The starting design is an antibody Fv, with a heavy chain (HC) and a light chain (LC), modelled against a BON domain-containing protein from the Pseudomonas syringae group.

Target: MGLDNLLVIRSKVDIQDIKRLIEEALARSSELDPTRIRICADGDQVKLEGTVHRWRERKAVEHIAWAVPGVKHVENHLLIT

Starting design: VH: EVQLQESGPGLVKPSETLSLTCTVSGFSVTSYLISWVRQPPGKGLEWLGVMFVLGDAHYNSVFKSRLTISKDNSKNQVSLKLSSVTAADTAVYYCARINSDSLYLDYWGQGTLVTVSS VL: DIVLTQSPDSLAVSLGERATINCRASESLDDDGVKLLHWFQQKPGQPPKLLIYRASERASGIPDRFSGSGSRTDFTLTISSLQAEDVAVYYCHQTINVQQTFGGGTKVEIK

A model of the two together, with the target as the first chain:
């Protein structure tokens, strides 16, 4: 197993880490319901959709996503329920 | 230039399925939510549902048992199917885009009339 | 579902005079200082067109004679000086809930 294989493995884990890190950060928030929020991470781009209960929660979820290392773009598609 | 265009049969027989397609240009269905809204002749606007960018849909609870919204990202299209139609489903059907910053419907198609008649 | 009740159902106004349209919601449409109530204009044979969003913000290209106000459950669309091209049906619309709803509409005509 060469260095190329190790770099590919680390790169793939780094991509998967973005979604997981956002999910973990959402789970730590007492004001958000992460079961209603869907996260799609494609490289350094993140899409958020689903529902939140209040207007400001849309921005809170967006800020959590932006705070994760490696995120370069966030699309906020959350609606309010 | 942002455009939405509804298409489909103008006449549908009772008990059959109404099927419509919204084709969009100037933006992508992978970046904007699309809603369906209908308007019976001489009456008001009725929201039917929304298609999310990742392929989930949310429906008006009144229509949920008869309604399916789907998308085809490669054709830049969102489709509507309403089963078991009656004369009450005669309406102009619109697709419209949701503005991400304020959640209002910012661009609408021209609409297409669907008549349910034997 | 949130019911939006518009009044009046129809309104006849002389050119150059003020038209006032009301929308009452069955629940508050305020959320953290944001008013998720929008106004649309629909001319005969055309799709609806956005006029006002968030109760009071004019959409791009909308003339100054259109204004919106209100909060919580009571909202108003005002046309300060009615023009011939303003003959239309006006609808309020809420997006505070994913189960979105529209008002029943108000038809504005020239007296």
């Amino acid at each position: 197993m060469g260095l190329d294989n190790l770099l590919v493995i680390r790169s793939k884990v780094d991509i998967q880490d973005i979604k997981r890190l956002i999910e973990e950060a959402l789970a730590r928030s007492s004001e958000l319901d992460p079961t209603r929020i869907r996260i799609c991470a494609d490289g350094d781009q993140v899409k958020l959709e689903g529902t939140v209960h209040r207007w400001r929660e849309r921005k809170a979820v967006e800020h959590i996503a932006w705070a994760v290392p490696g995120v370069k773009h966030v699309e906020n598609h959350l609606l309010i329920t | 230039e942002v455009q939405l265009q509804e298409s489909g049969p103008g006449l549908v027989k009772p008990s059959e399925t109404l099927s419509l397609t919204c084709t969009v240009s100037g933006f992508s269905v992978t970046s904007y939510l699309i809603s369906w809204v209908r308007q019976p002749p001489g009456k008001g606007l009725e929201w039917l549902g929304v298609m999310f960018v990742l392929g989930d849909a949310h429906y008006n609870s009144v229509f949920k048992s008869r309604l399916t919204i789907s998308k085809d990202n490669s054709k830049n299209q969102v489709s509507l199917k309403l089963s078991s139609v009656t004369a009450a489903d005669t309406a102009v059907y619109y697709c419209a885009r949701i503005n991400s910053d304020s959640l209002y419907l910012d661009y609408w198609g021209q609409g297409t009339l669907v008549t349910v008649s034997s | 579902d949130i019911v939006l009740t518009q009044s009046p159902d129809s309104l006849a106004v002389s050119l150059g005079e003020r038209a006032t349209i009301n929308c009452r919601a069955s629940e508050s449409l305020d959320d953290d200082g944001v008013k998720l109530l929008h106004w649309f204009q629909q001319k005969p044979g055309q799709p609806p067109k956005l006029l006002i969003y968030r109760a009071s913000e004019r959409a791009s290209g909308i003339p100054d004679r259109f204004s919106g106000s209100g909060s919580r459950t009571d909202f108003t669309l005002t046309i300060s000086s009615l023009q011939a091209e303003d003959v239309a049906v006006y609808y309020c619309h809420q997006t505070i809930n994913v189960q979105q709803t529209f008002g029943g509409g108000t038809k504005v005509e020239i007296k």

Binder residues are labelled HC or LC and numbered sequentially along each chain; unlabelled residues belong to the target. All structures and outcomes here come from computation, not experiment.

The first two HC loops lie against the strand residues R38, C40, K47 and E49 and a loop carrying H77 and L79. HC L103, in CDR-H3, nestles among W55, R58, L79 and I80. CDR-L1 meets R54 and the helical W55 and R56, while CDR-L3 holds the target's tail. This design is our first reference, the best so far, on which each edit is made.

## Candidate 1: HC S31N

What HC S31N produces is weaker predicted binding. The CDR-H1 serine only grazes E75 and H77, whereas asparagine hydrogen-bonds to K47. Across the interface, though, LC D32 loses its salt bridge to R54 and its bond to the R56 backbone, which may outweigh the gain. Serine stays.

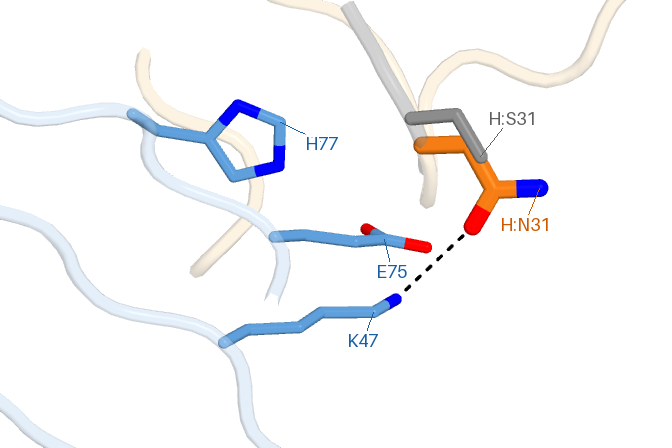
HC S31N near K47, E75 and H77, with the old side chain gray, the new one orange and target residues blue. Only one of the repeated predictions is pictured each time, with dashes for its possible hydrogen bonds; the text goes by what most predictions agree on, which may be fewer bonds.

## Candidate 2: HC D56E

The HC D56E variant is predicted to bind more avidly than the reference. In CDR-H2, aspartate forms a salt bridge with R38 but sits close to the negative E49. The longer glutamate rests against R38 without either interaction, so relief from repulsion is a plausible explanation. This becomes the reference.

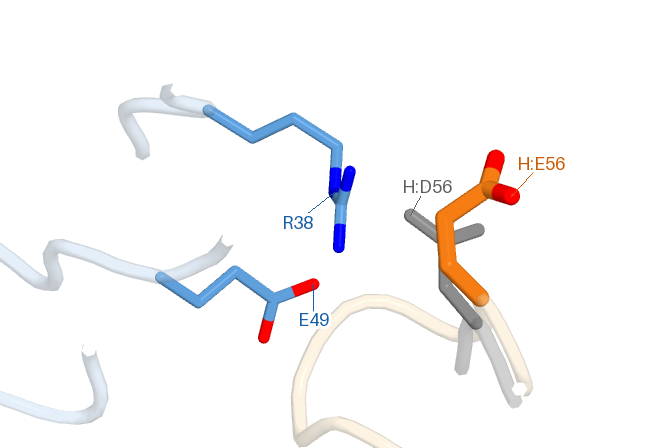
HC D56E beside R38 and E49.

## Candidate 3: HC S100L

Think of HC S100L as a predicted downgrade to binding. This CDR-H3 position keeps its backbone hydrogen bond to R58, the leucine adds packing on H77, and HC E56 gains a salt bridge to R38. Those gains don't explain the result, and the edit is dropped.

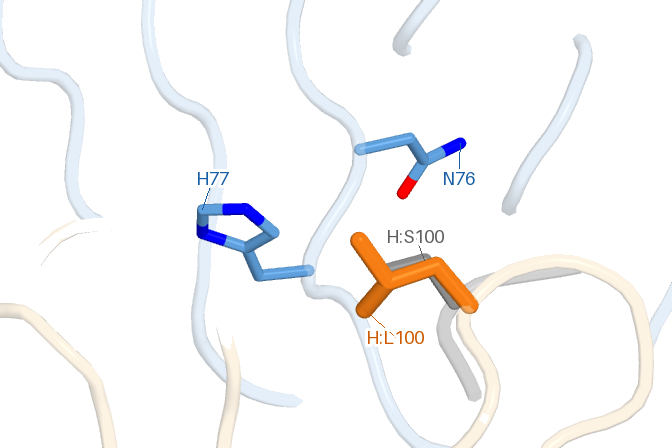
HC S100L with N76 and H77.

## Candidate 4: HC F52H

Relative to the reference, HC F52H makes a poorer binder in the model. The CDR-H2 phenylalanine lies against E49, G50 and L79. Histidine still touches E49 and L79 and hydrogen-bonds to the backbones of G50 and H77. Other contacts shuffle, with some gained but packing on C40, R38 and I80 lost. A nonpolar ring probably suits this spot better, so phenylalanine remains.

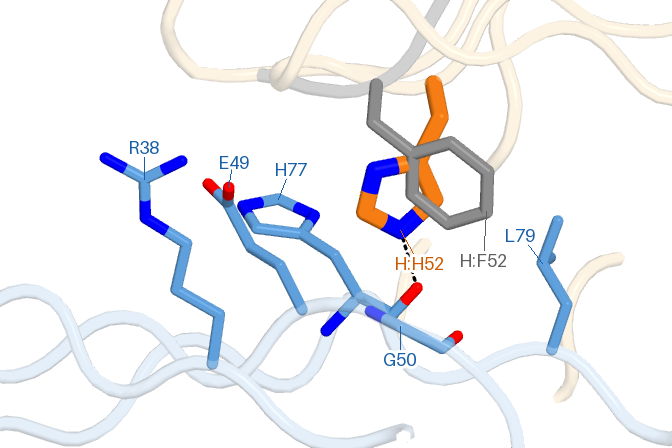
HC F52H among R38, E49, G50, H77 and L79.

## Candidate 5: HC T30W

It seems from the prediction that HC T30W binds more strongly than the reference. Threonine, in CDR-H1, offers K47 only a backbone hydrogen bond. Tryptophan keeps that bond and packs against the lysine, as HC V53 now does too. A broad ring is a natural partner for lysine's long hydrocarbon stem. The edit joins HC D56E in the reference.

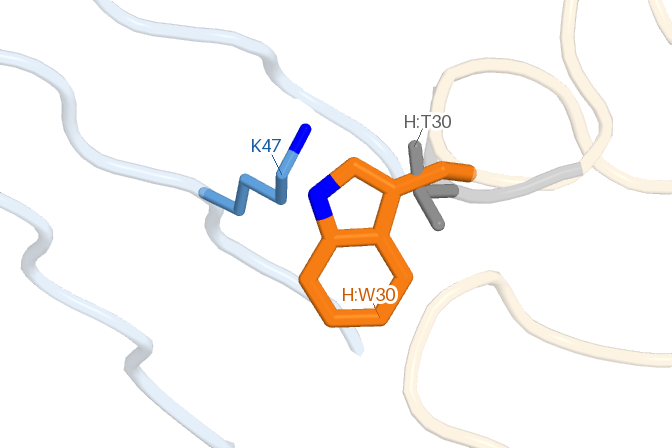
HC T30W next to K47.

## Candidate 6: HC L54N

What HC L54N produces is much weaker computed binding. The CDR-H2 leucine covers C40 and E49, and its backbone hydrogen-bonds to E49. Asparagine gives up all of that to touch and hydrogen-bond with R38, while HC L33 slips off L79. New contacts nearby apparently cannot replace leucine's hold on the strands, and the reference stands.

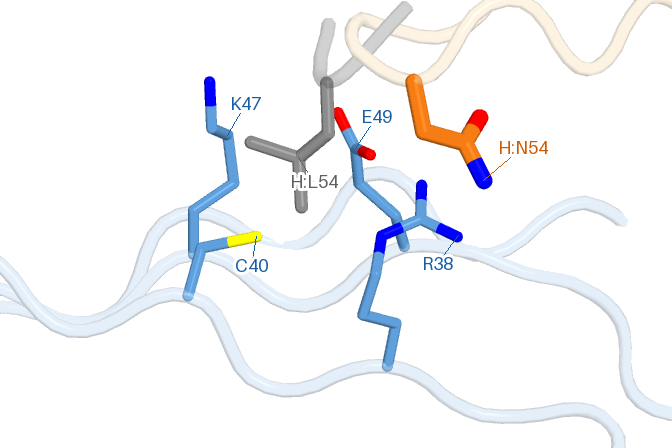
HC L54N with R38, C40, K47 and E49.

## Candidate 7: HC L54P

The HC L54P variant is expected to bind far less avidly than the reference. Proline touches only R38, again abandoning C40 and E49, and it has no backbone NH to donate a hydrogen bond. Both replacements suggest that leucine's packing and backbone bond matter here, so it stays.

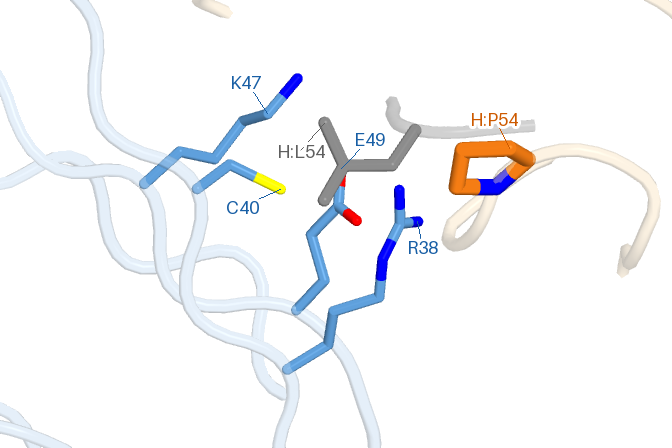
HC L54P with R38, C40, K47 and E49.

## Candidate 8: HC L103K

Think of HC L103K as a large predicted downgrade. Leucine fits among W55, R58, L79 and I80. Lysine retains W55 and L79 and hydrogen-bonds to the N76 backbone, but loses the other two packing contacts and brings a positive charge close to R58. Repulsion in a largely greasy pocket is the likely cost. We keep leucine.

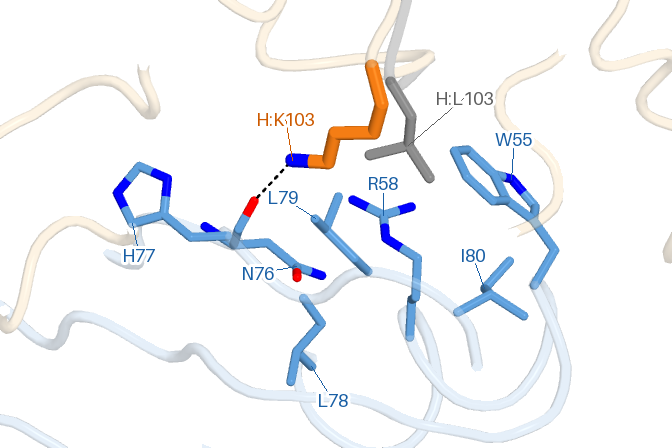
HC L103K among W55, R58, N76, H77, L78, L79 and I80.

## Candidate 9: HC W30S

Relative to the reference, HC W30S is modelled as a poorer binder. The backbone bond to K47 survives, but neither serine nor HC V53 packs on the lysine. Threonine and serine both trail tryptophan, which points to the value of covering K47. Tryptophan is retained.

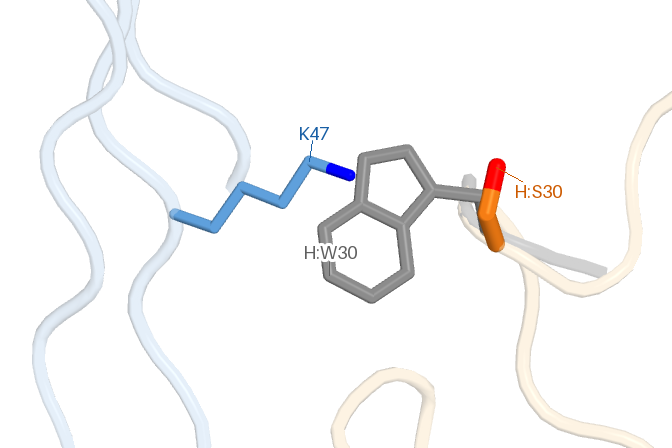
HC W30S next to K47.

## Candidate 10: LC D32N

The prediction suggests that LC D32N binds much less strongly than the reference. Either side chain rests on R56, but the edit removes a negative charge from CDR-L1, and neighbouring LC D31 loses its salt bridge to R54. With two arginines close by, the charge probably helps seat the loop. Aspartate stays.

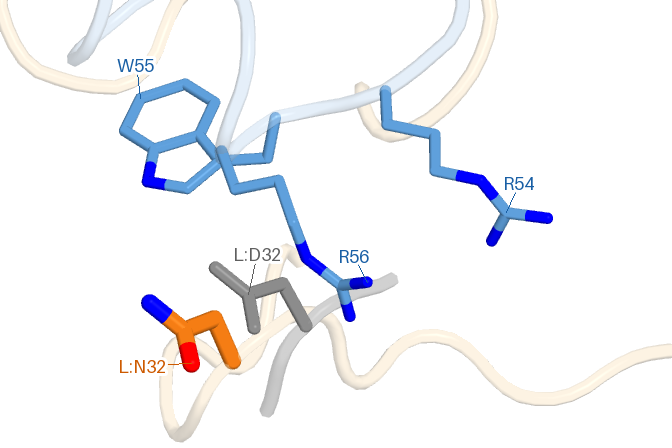
LC D32N facing R54, W55 and R56.

## Candidate 11: LC N97L

What LC N97L produces is far weaker predicted binding. Asparagine and leucine both touch T81 from CDR-L3, and the only loss is HC L103's contact with I80. That hardly accounts for so large a drop. The edit is set aside.

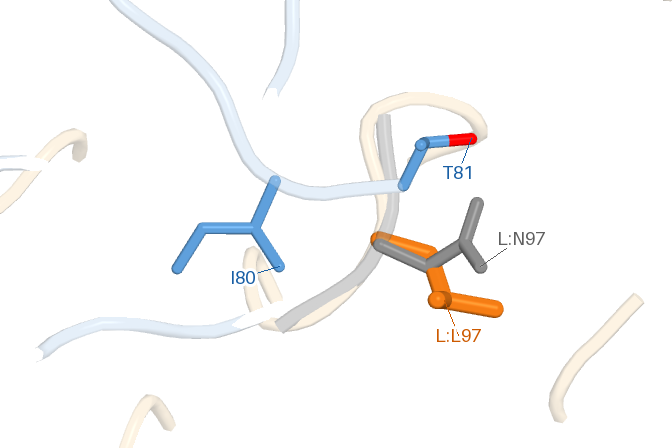
LC N97L near I80 and T81.

## Candidate 12: LC L36Y

The LC L36Y variant is predicted to bind far less avidly than the reference. The CDR-L1 leucine sits against W55. With tyrosine, the complex has no reliably modelled arrangement, so there are no new contacts to interpret. The larger ring may simply not fit, and leucine stays.

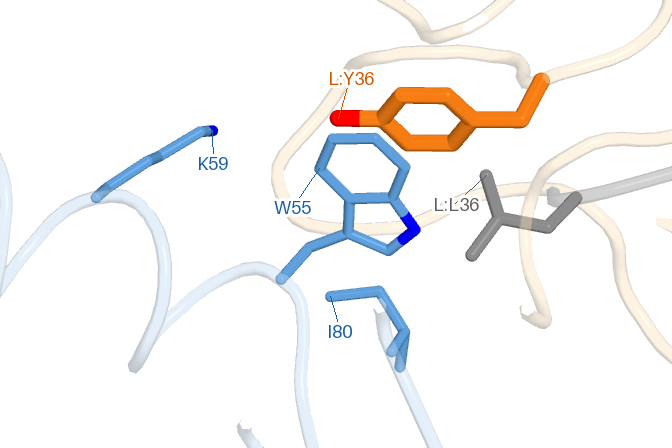
LC L36Y with W55, K59 and I80.

## Candidate 13: LC L36M

Think of LC L36M as a computed downgrade, though a milder one than tyrosine. Methionine still packs on W55, so the contacts alone give no reason. Perhaps compact, branched leucine matches the tryptophan better than a flexible chain or a bulky ring. The reference is unchanged.

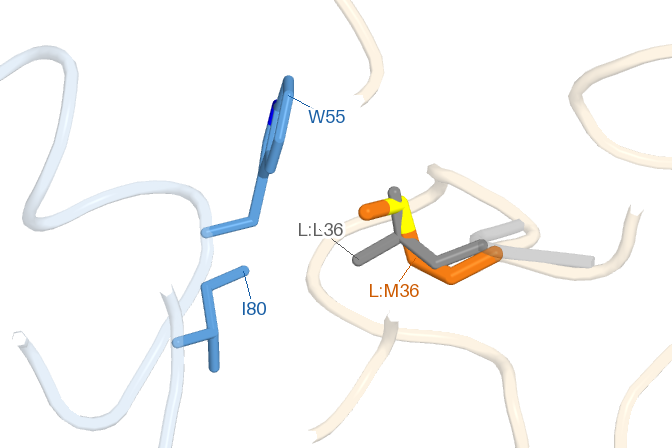
LC L36M near W55 and I80.

## Candidate 14: HC L33V

Relative to the reference, HC L33V makes a roughly equivalent binder in the model. In CDR-H1, leucine reaches H77 and L79, the shorter valine only H77. HC L103 also loses L79, while HC L54 picks up R38. The position appears to tolerate trimming, but without a gain we keep leucine.

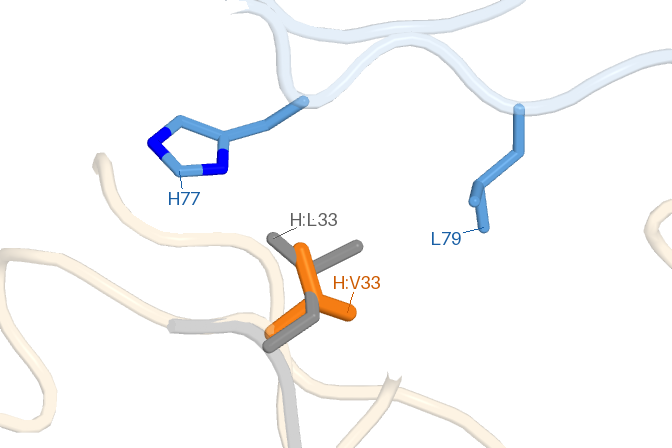
HC L33V beside H77 and L79.

## Candidate 15: LC D31S

It seems that LC D31S binds more strongly than the reference, going by the prediction. The CDR-L1 aspartate packs on R54 and W55, forms a salt bridge with R54 and hydrogen-bonds to the W55 backbone. Serine keeps only that last bond. However, LC D32 now bonds to the W55 backbone too, and HC S100 to H77, although some HC packing on K47 and L79 goes. A smaller polar residue may let the loop settle better. This becomes the reference.

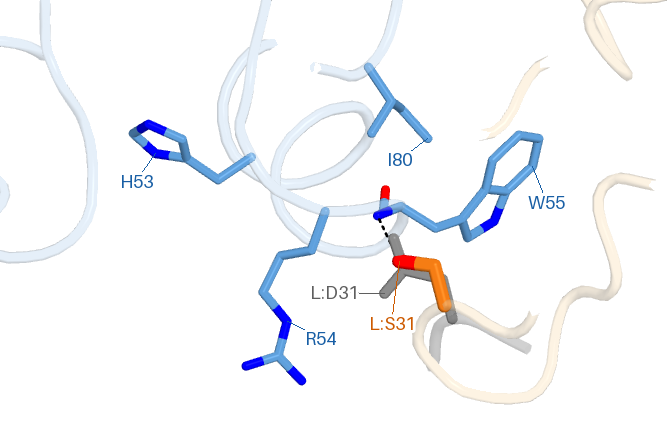
LC D31S with H53, R54, W55 and I80.

## Candidate 16: LC S31A

What LC S31A produces is much weaker modelled binding. Without the hydroxyl, alanine touches W55 but makes no bond to its backbone. HC S100 lets go of H77, and HC L103 trades R58 and I80 for L79. Small size is apparently not enough: serine and aspartate both supply a hydrogen bond that alanine lacks. Serine stays.

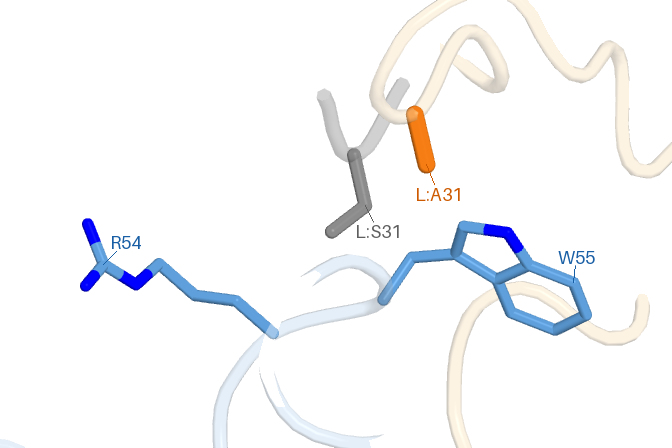
LC S31A beside R54 and W55.

## Candidate 17: HC S102E

The HC S102E variant is expected to bind about as well as the reference. The CDR-H3 serine just brushes W55, and glutamate finds no consistent partner, though HC S100 adds packing on H77. The position seems peripheral, and the edit is not carried forward.

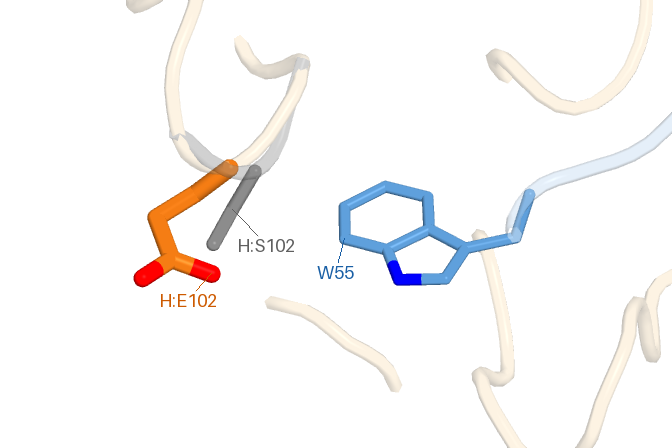
HC S102E near W55.

## What this target wants

The best design is candidate 15, carrying HC T30W/D56E and LC D31S. Its interface is confidently modelled, and its predicted binding is far better than that of the start.

Final design: VH: EVQLQESGPGLVKPSETLSLTCTVSGFSVWSYLISWVRQPPGKGLEWLGVMFVLGEAHYNSVFKSRLTISKDNSKNQVSLKLSSVTAADTAVYYCARINSDSLYLDYWGQGTLVTVSS VL: DIVLTQSPDSLAVSLGERATINCRASESLDSDGVKLLHWFQQKPGQPPKLLIYRASERASGIPDRFSGSGSRTDFTLTISSLQAEDVAVYYCHQTINVQQTFGGGTKVEIK

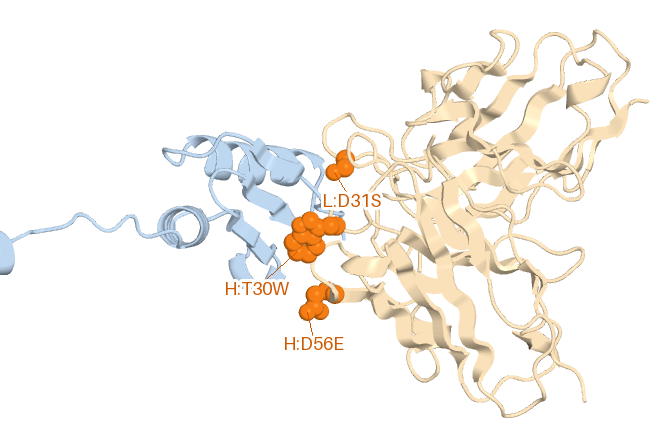
The final complex, with the target pale blue, the binder pale orange and the side chains changed from the start as orange spheres.

Along the strands, the predictions favor nonpolar cover: tryptophan at HC 30 over K47, phenylalanine at HC 52 against E49, G50 and L79, and leucine at HC 54 on C40 and E49. At HC 56, beside R38 and E49, they prefer glutamate to aspartate.

Around W55, they favor leucines at HC 103 and LC 36, a small hydrogen-bonding serine at LC 31, and a negative charge at LC 32 facing R54 and R56. Serines at HC 31 and HC 100 and asparagine at LC 97 are best left in place, while HC 33 and HC 102 show some tolerance.

The predictions argue against positive charge near R58, extra bulk at LC 36, losing the hydrogen bond at LC 31, and trading HC 52 or HC 54 for a polar residue, even one that makes new hydrogen bonds.